Scientist: Which surface of the target, a BON domain-containing protein from candidate-phyla bacteria, does this 64-residue minibinder cover?

The target sequence is MTTAAMVGAAAALVAAGCTMGAQTMEQALAFQRWRRCNTFATITLQRIDLDGRVIVTGGETEQGRFLECMATEAREQQRSKPDLVVPAPVVNPLPR

The starting binder is MLEEMKKKISEFDTSKLSEADRRQFEQQAKMLLIFFKQAKGKHDEIYVKDFKELIREFKAKQNS

Computed backbone of the complex, before any changes:
Amino acid sequence: MTTAAMVGAAAALVAAGCTMGAQTMEQALAFQRWRRCNTFATITLQRIDLDGRVIVTGGETEQGRFLECMATEAREQQRSKPDLVVPAPVVNPLPR
Amino acid sequence: MLEEMKKKISEFDTSKLSEADRRQFEQQAKMLLIFFKQAKGKHDEIYVKDFKELIREFKAKQNS
Repeated sequence: MTTAAMVGAAAALVAAGCTMGAQTMEQALAFQRWRRCNTFATITLQRIDLDGRVIVTGGETEQGRFLECMATEAREQQRSKPDLVVPAPVVNPLPR
Repeated sequence: MLEEMKKKISEFDTSKLSEADRRQFEQQAKMLLIFFKQAKGKHDEIYVKDFKELIREFKAKQNS
């Protein structure tokens, strides 16, 4: 039980296991917020970061209403989960 | 559970939805399945609740 490769592999698996389990409650709740607020044709989900930050691409016309909806949904989730930290969403502009 | 979600999505009648609502249903269902699969059983209660809400919301739109 002294093979350095086995110890190294175990350490790598633990780190990969943390990454594999990276689907967080914050991400699941962020997806719920996005789905509820995704009523605008130009808003496309790009990713949701581990801390729940939502990254979308969207046009300026729909950006304000989307962000307002996201803020409203976050407040509702925080009422039932007061310890929930909700990062501000990011809206990247559409290519022109 | 994933197979059950896929079945209910495929059985959902989108013909009564507007084109915009049909596109939203398809996008939301697709992304839900992707995230549910990636979660590998973590947070199933949140995703299952979200799935039920998706079906309920679009069924209401179908009847309106």

Colleague: Mostly one face of a helix. There the target offers a hydrophobic patch of Ala28, Phe31 and Trp34, extended by strand residues Leu45 and Ile48, beside the positive charges of Arg35 and Arg36. Loops around Gln23 and Thr39 flank the site. The binder covers it with its second and third helices and the loop between them. All structures and outcomes here are computed, not measured.

Scientist: Call the best design so far the reference, and compare each mutant with it. Tyrosine in place of the binder's Met31, with alanine in place of His43, would impair recognition. True?

Colleague: True; predicted recognition is far worse. In the reference, Met31 rests against the target's Phe31 and Trp34, while His43 hydrogen-bonds to the target backbone at Gln23 and Met25. The mutant cannot be placed reliably on the target. Tyrosine may crowd the aromatic patch, and alanine cannot make those hydrogen bonds, but this mutant doesn't separate the two effects.

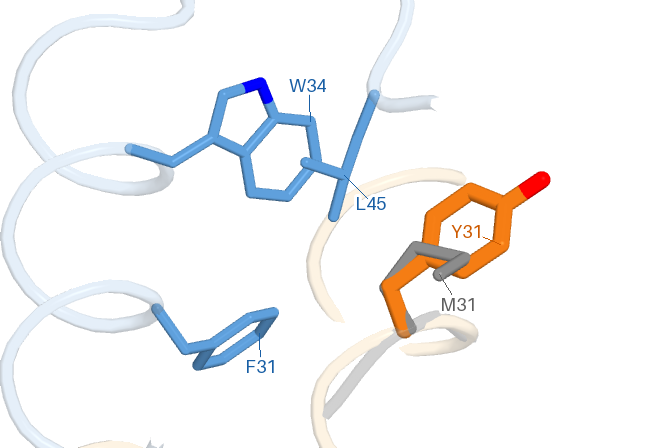
Tyrosine (orange) in place of Met31 (gray), overlaid on the earlier pose, with the target's Phe31, Trp34 and Leu45 in blue. Dashes in these pictures mark polar contacts in a single prediction; the description keeps to bonds found in a majority of the models.

Scientist: I'm deciding whether to order the mutant with threonine in place of Asp50. Does it bind better or worse than the reference?

Colleague: Better; predicted binding improves greatly, and this becomes the reference. Asp50, on the third helix, lies against the target's Phe31, Gln32 and Arg35 and forms a salt bridge with that arginine. Threonine gives up the bridge but still meets Phe31 and Arg35. Elsewhere, the binder's Gln27 gains contact with the target's Thr44 and the Leu45 backbone, and Met31 reaches Leu45. Burying a charge beside an aromatic ring probably costs more than the salt bridge repays.

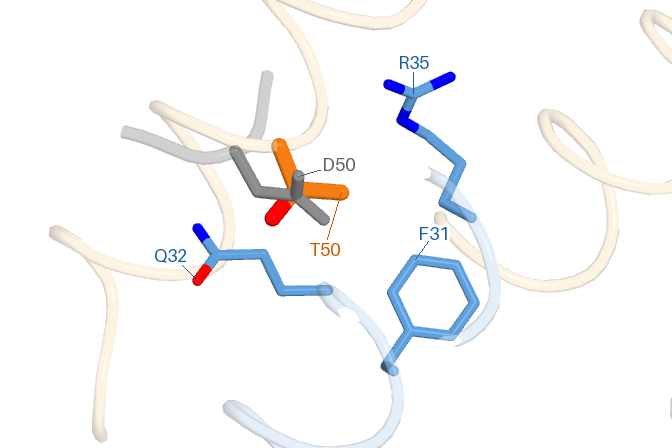
Threonine in place of Asp50, with the target's Phe31, Gln32 and Arg35.

Scientist: Rate aspartate in place of Tyr47 as a change to binding.

Colleague: Harmful, by prediction. Tyr47, on the third helix, hydrogen-bonds to the target's Gln23 and leans on Ala28 and Phe31. Aspartate keeps the hydrogen bond but loses the packing, and the binder's Gln24 and Gln27 lose some too. The ring's cover of that hydrophobic surface seems to matter, so tyrosine stays.

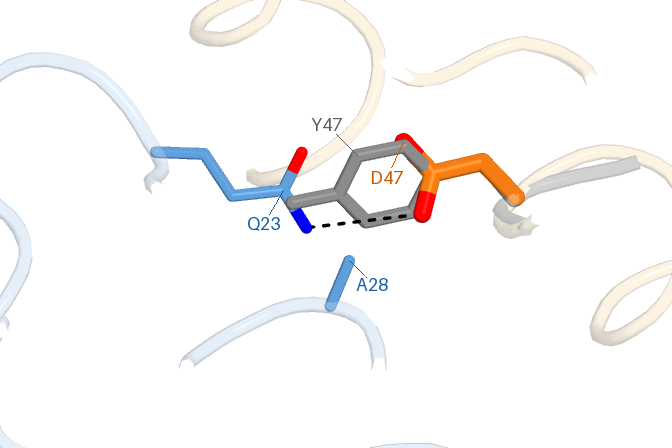
Aspartate in place of Tyr47, with the old binder overlaid on the new pose, beside the target's Gln23 and Ala28.

Scientist: In your view, is alanine in place of His43, on its own, a gain or a loss?

Colleague: A predicted loss. From the binder's loop, histidine hydrogen-bonds to the target backbone at Gln23 and Met25 and nestles against Thr24, Met25 and Ala28. Alanine only grazes that stretch, and is presumably too small to fill the space.

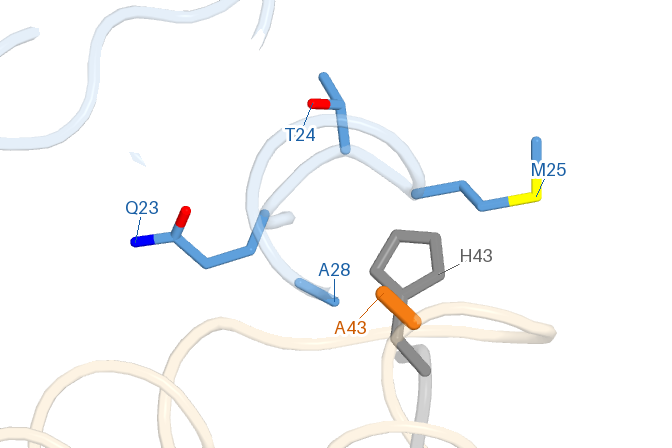
Alanine in place of His43, with the target's Gln23, Thr24, Met25 and Ala28.

Scientist: Predict which way affinity shifts with aspartate in place of Leu32 and tyrosine in place of Ala39.

Colleague: Downward; computed affinity drops sharply. Both sit on the second helix, where Leu32 touches the target's Phe31 and Ala39 its Gln23. No dependable arrangement of the complex emerges for the mutant. A charge against Phe31 could be responsible, or a large ring where only a methyl group sits, or both.

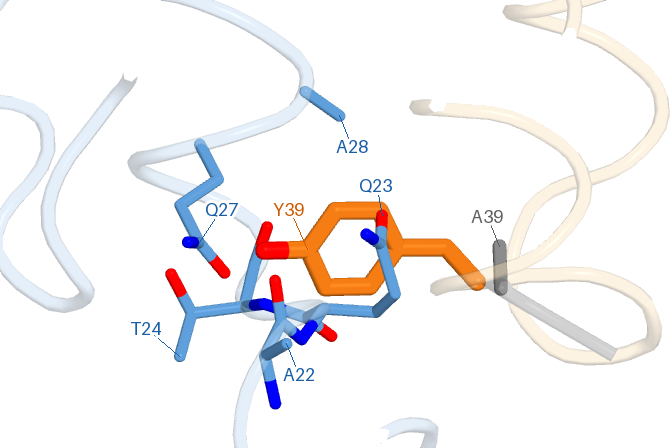
Tyrosine in place of Ala39, overlaid on the earlier pose, near the target's Ala22, Gln23 and Thr24.

Scientist: Leucine in place of Glu53 would impair recognition of the target. True?

Colleague: True, recognition is expected to suffer. Glu53, on the third helix, forms salt bridges with the target's Arg35 and Arg36, whereas leucine merely brushes Arg35. New contacts appear, including a bridge from the binder's Glu57 to Arg36, but apparently they don't compensate.

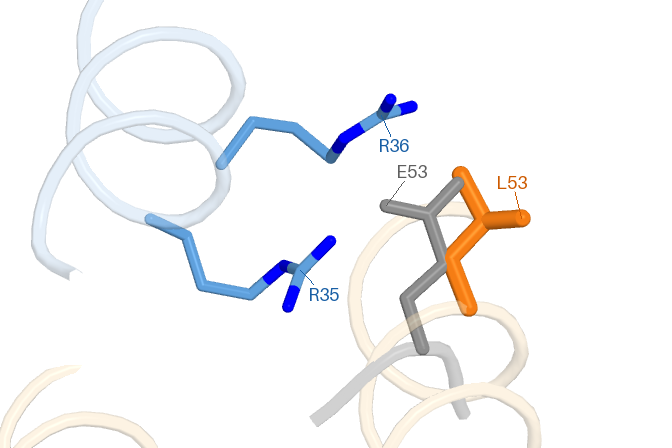
Leucine in place of Glu53, with the target's Arg35 and Arg36.

Scientist: Suppose I order arginine in place of Glu53. Does that bind better or worse?

Colleague: Much worse, as modelled. The salt bridges to Arg35 and Arg36 vanish, and the binder sits differently, with its new arginine near the target's own Arg53, another positive charge. Repulsion from Arg35 and Arg36 plausibly disfavors the original arrangement.

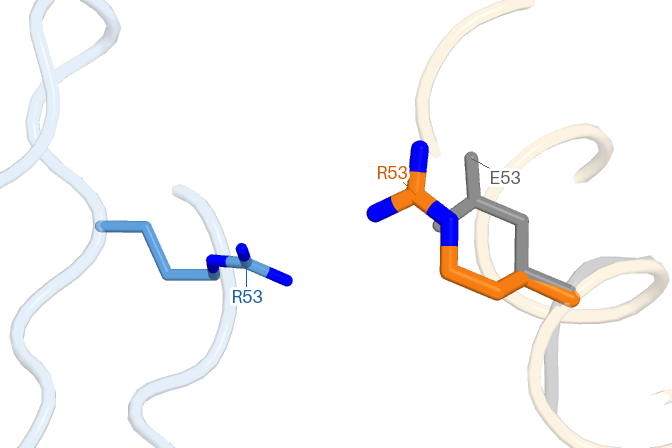
Arginine in place of the binder's Glu53, with the old binder overlaid on the new pose, near the target's Arg53.

Scientist: How do you rate tryptophan in place of Thr50?

Colleague: Very harmful to predicted binding. Threonine fits against the target's Phe31 and Arg35, and with tryptophan the binder finds no convincing position. There are no new contacts to interpret, but I infer that the space is too tight for so large a side chain.

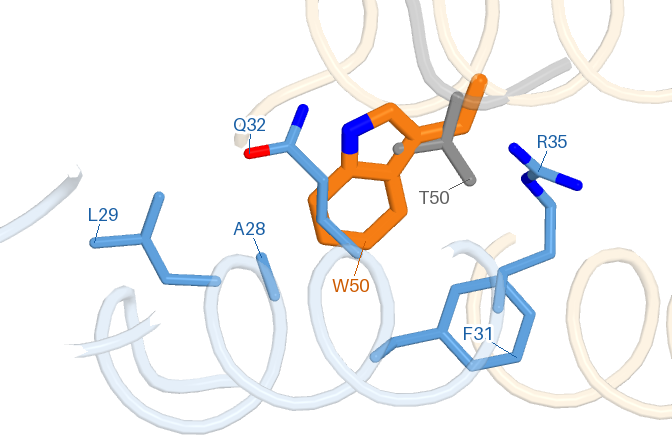
Tryptophan in place of Thr50, overlaid on the earlier pose, with target residues including Phe31, Gln32 and Arg35.

Scientist: Is tryptophan in place of Tyr47 a gain or a loss for binding?

Colleague: A loss, the prediction suggests. Tryptophan still covers the target's Ala28 and Phe31 and adds Ala22, but drops the hydrogen bond to Gln23. Other packing slips, including that of the binder's Met31 against the target's Trp34. Taken with the aspartate mutant, this suggests that tyrosine suits the spot by supplying both a ring and a well-placed polar tip.

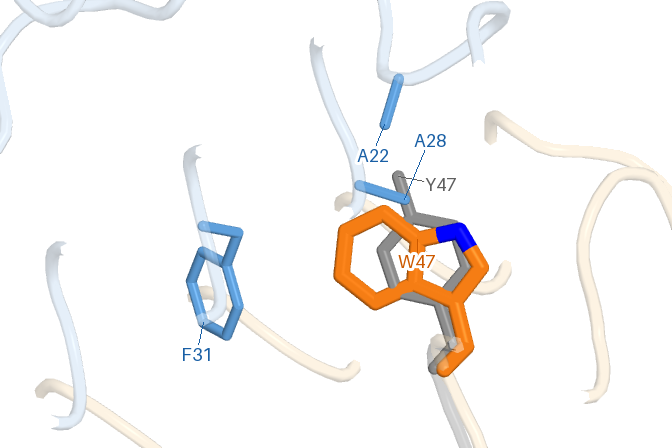
Tryptophan in place of Tyr47, with the old binder overlaid on the new pose, beside the target's Ala22, Ala28 and Phe31.

Scientist: In which direction does asparagine in place of Thr50 move affinity?

Colleague: Neither; predicted affinity is about the same, and the reference keeps threonine. Asparagine retains contact with the target's Phe31 and Arg35 and adds hydrogen bonds to Gln32 and Arg35. However, the binder's Met31 leaves Phe31 and its Leu54 leaves Arg35, so gains and losses may cancel. Since asparagine resembles an uncharged aspartate, this supports the idea that the position prefers something small and neutral.

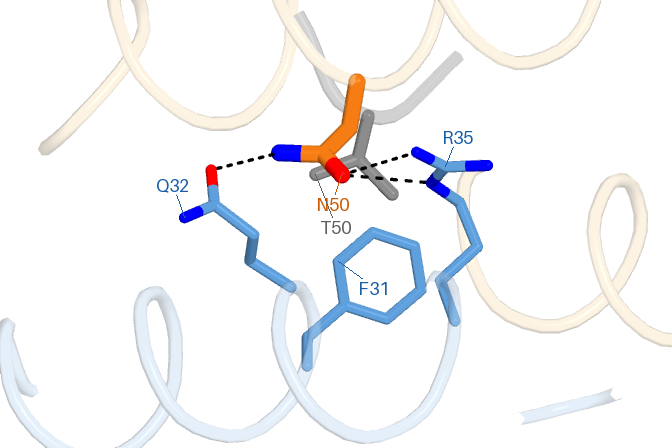
Asparagine in place of Thr50, with the target's Phe31, Gln32 and Arg35.

Scientist: Leucine in place of Phe35 would impair recognition. Is that true?

Colleague: True, and severely so in the prediction. The binder's Phe35 reaches from the second helix to the target's Phe31, Leu45 and Ile48. Of those, leucine meets only Phe31, and the binder's Gln27 and Gln28 lose hydrogen bonds to the target backbone. Being hydrophobic seems insufficient here; the side chain probably needs the ring's reach to span helix and strand.

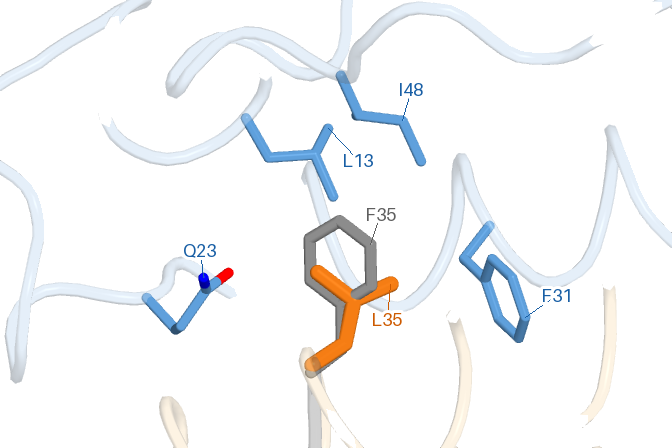
Leucine in place of Phe35, with the old binder overlaid on the new pose and target residues including Phe31 and Ile48.

Scientist: I'm considering the mutant with glutamine in place of Glu53. Better or worse than the reference?

Colleague: Worse; modelled binding drops. Glutamine has nearly glutamate's shape but no charge, and the salt bridges give way to glancing contact with the target's Gln32, Arg35 and Arg36. Contacts with its strand at Thr44 and Leu45 also thin out. That points to the charge itself as what matters.

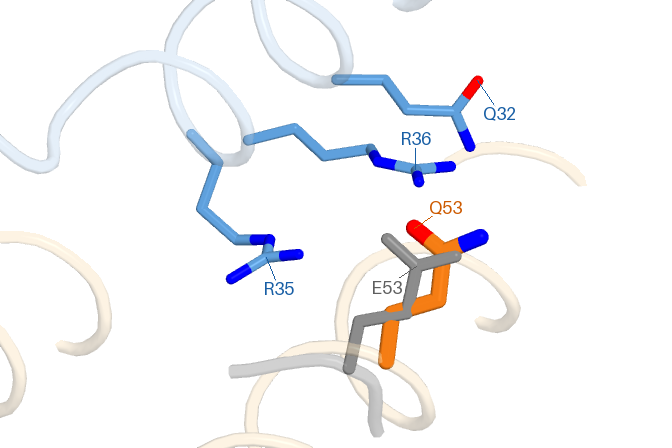
Glutamine in place of Glu53, with the target's Gln32, Arg35 and Arg36.

Scientist: Rate aspartate in place of Glu53.

Colleague: Harmful to computed binding. Aspartate keeps the charge and the salt bridge to the target's Arg36, but loses the one to Arg35. Being a carbon shorter, it probably cannot reach both arginines.

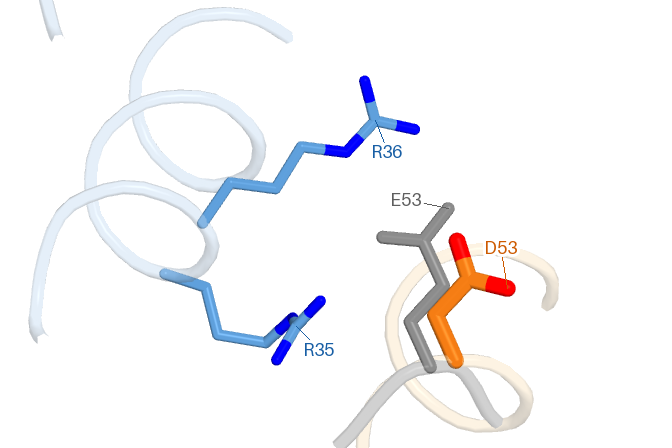
Aspartate in place of Glu53, with the target's Arg35 and Arg36.

Scientist: Would you call phenylalanine in place of His43, together with glutamate in place of Lys49, a gain or a loss?

Colleague: A predicted gain, and both changes enter the reference. Phenylalanine forfeits histidine's hydrogen bonds but stays against the target's Thr24, Met25 and Ala28. On the third helix, Lys49 sits near the target's like-charged Arg36; glutamate removes that pairing and hydrogen-bonds to Gln32. The binder's Phe35, Lys42 and Tyr47 also gain contacts with the target's Gln23. Hydrophobic packing and relief of repulsion could each help, but neither change can be credited alone.

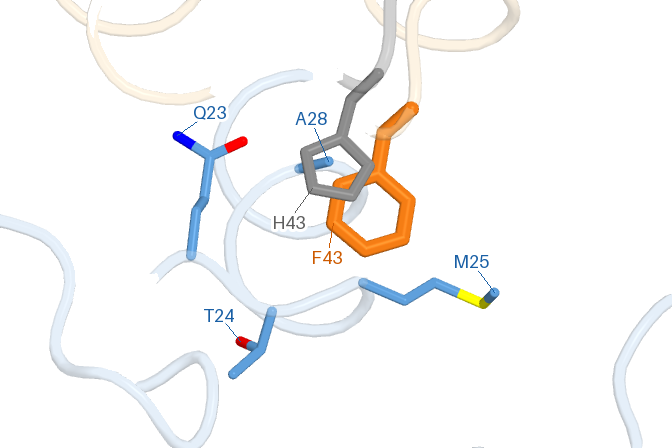
Phenylalanine in place of His43, with the target's Gln23, Thr24, Met25 and Ala28.

Scientist: On this reference, predict how leucine in place of Glu53 shifts affinity.

Colleague: Downward; expected affinity falls steeply. Again the bridges to the target's Arg35 and Arg36 go, and leucine scarcely reaches Arg35. The binder's Gln24 also lets go of the target's Thr39. The nearby Glu49 apparently cannot stand in for Glu53.

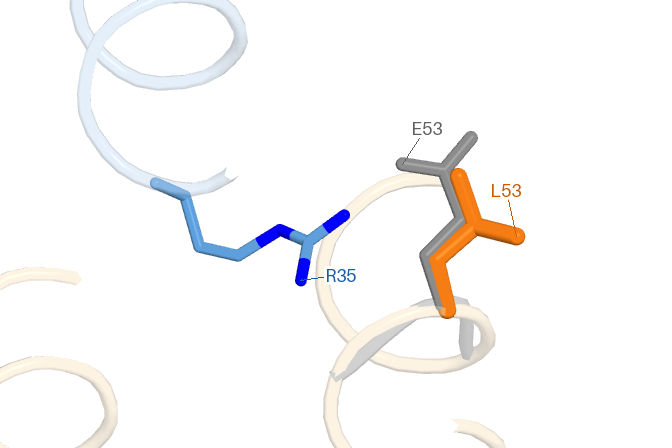
Leucine in place of Glu53, with the old binder overlaid on the new pose, beside the target's Arg35.

Scientist: Leucine in place of Gln24 would impair recognition of the target. True?

Colleague: Not true; predicted recognition improves, and this becomes the reference. Gln24, on the second helix, touches the target's Thr39 and hydrogen-bonds to its backbone. Leucine loses that bond but settles along the loop, against Asn38, Thr39, Phe40 and Ala41. The broader packing probably outweighs a hydrogen bond for which water can compete.

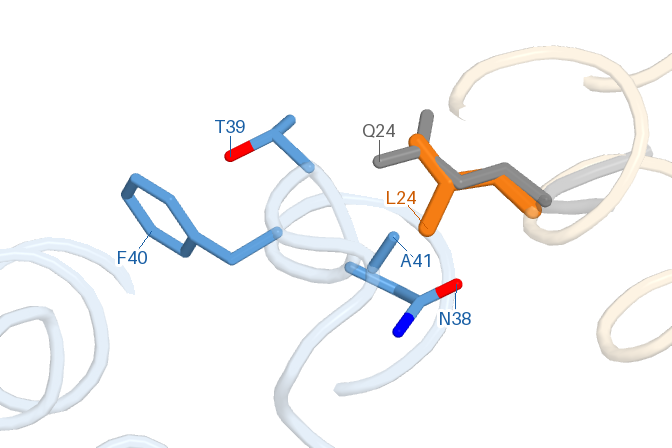
Leucine in place of Gln24, with the target's Asn38, Thr39, Phe40 and Ala41.

Scientist: If I order glutamate in place of Ile34, does it bind better or worse?

Colleague: Worse; predicted binding drops, so isoleucine stays. Neither side chain at this second-helix position makes lasting contact with the target, so direct contacts don't explain it. The binder's Phe35, Phe43 and Tyr47 each lose an interaction with the target's Gln23, which suggests an indirect effect on how the binder sits.

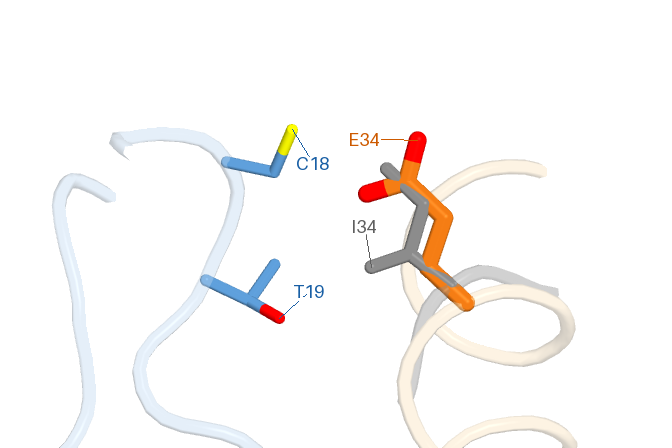
Glutamate in place of Ile34, with the target's Cys18 and Thr19.

Scientist: Which design is best overall?

Colleague: The one with leucine in place of Gln24, phenylalanine in place of His43, glutamate in place of Lys49 and threonine in place of Asp50. It is predicted to bind far better than the starting binder, and its interface is modelled with confidence.

Its sequence is MLEEMKKKISEFDTSKLSEADRRLFEQQAKMLLIFFKQAKGKFDEIYVETFKELIREFKAKQNS

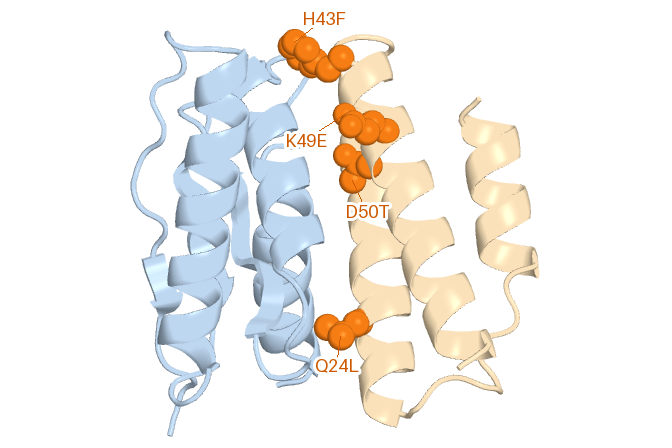
The whole final complex, with the target pale blue, the binder pale orange and the side chains that differ from the start as orange spheres.

Scientist: What does this target want from a binder?

Colleague: The predictions favor a hydrophobic center over the target's Phe31, Trp34, Leu45 and Ile48. The binder supplies it with the ring of Phe35, flanked by Met31 and Leu32, though those two are changed only alongside other residues. Tyr47 adds both packing and a hydrogen bond to the target's Gln23, and binder position 50 does best small and neutral, as threonine or asparagine.

At the edges, they favor leucine at binder position 24 against the loop around the target's Phe40, and a ring at 43 against its Thr24 and Met25. Facing the target's Arg35 and Arg36, they favor an acidic surface, above all Glu53, which has both the charge and the length. Glu49 fits that picture, though its benefit appears only together with Phe43.

They disfavor a shorter, neutral or positive side chain at binder position 53, aspartate or tryptophan at 47 or 50, a smaller residue at 35 or 43, and glutamate at 34, even though that position makes no steady contact of its own.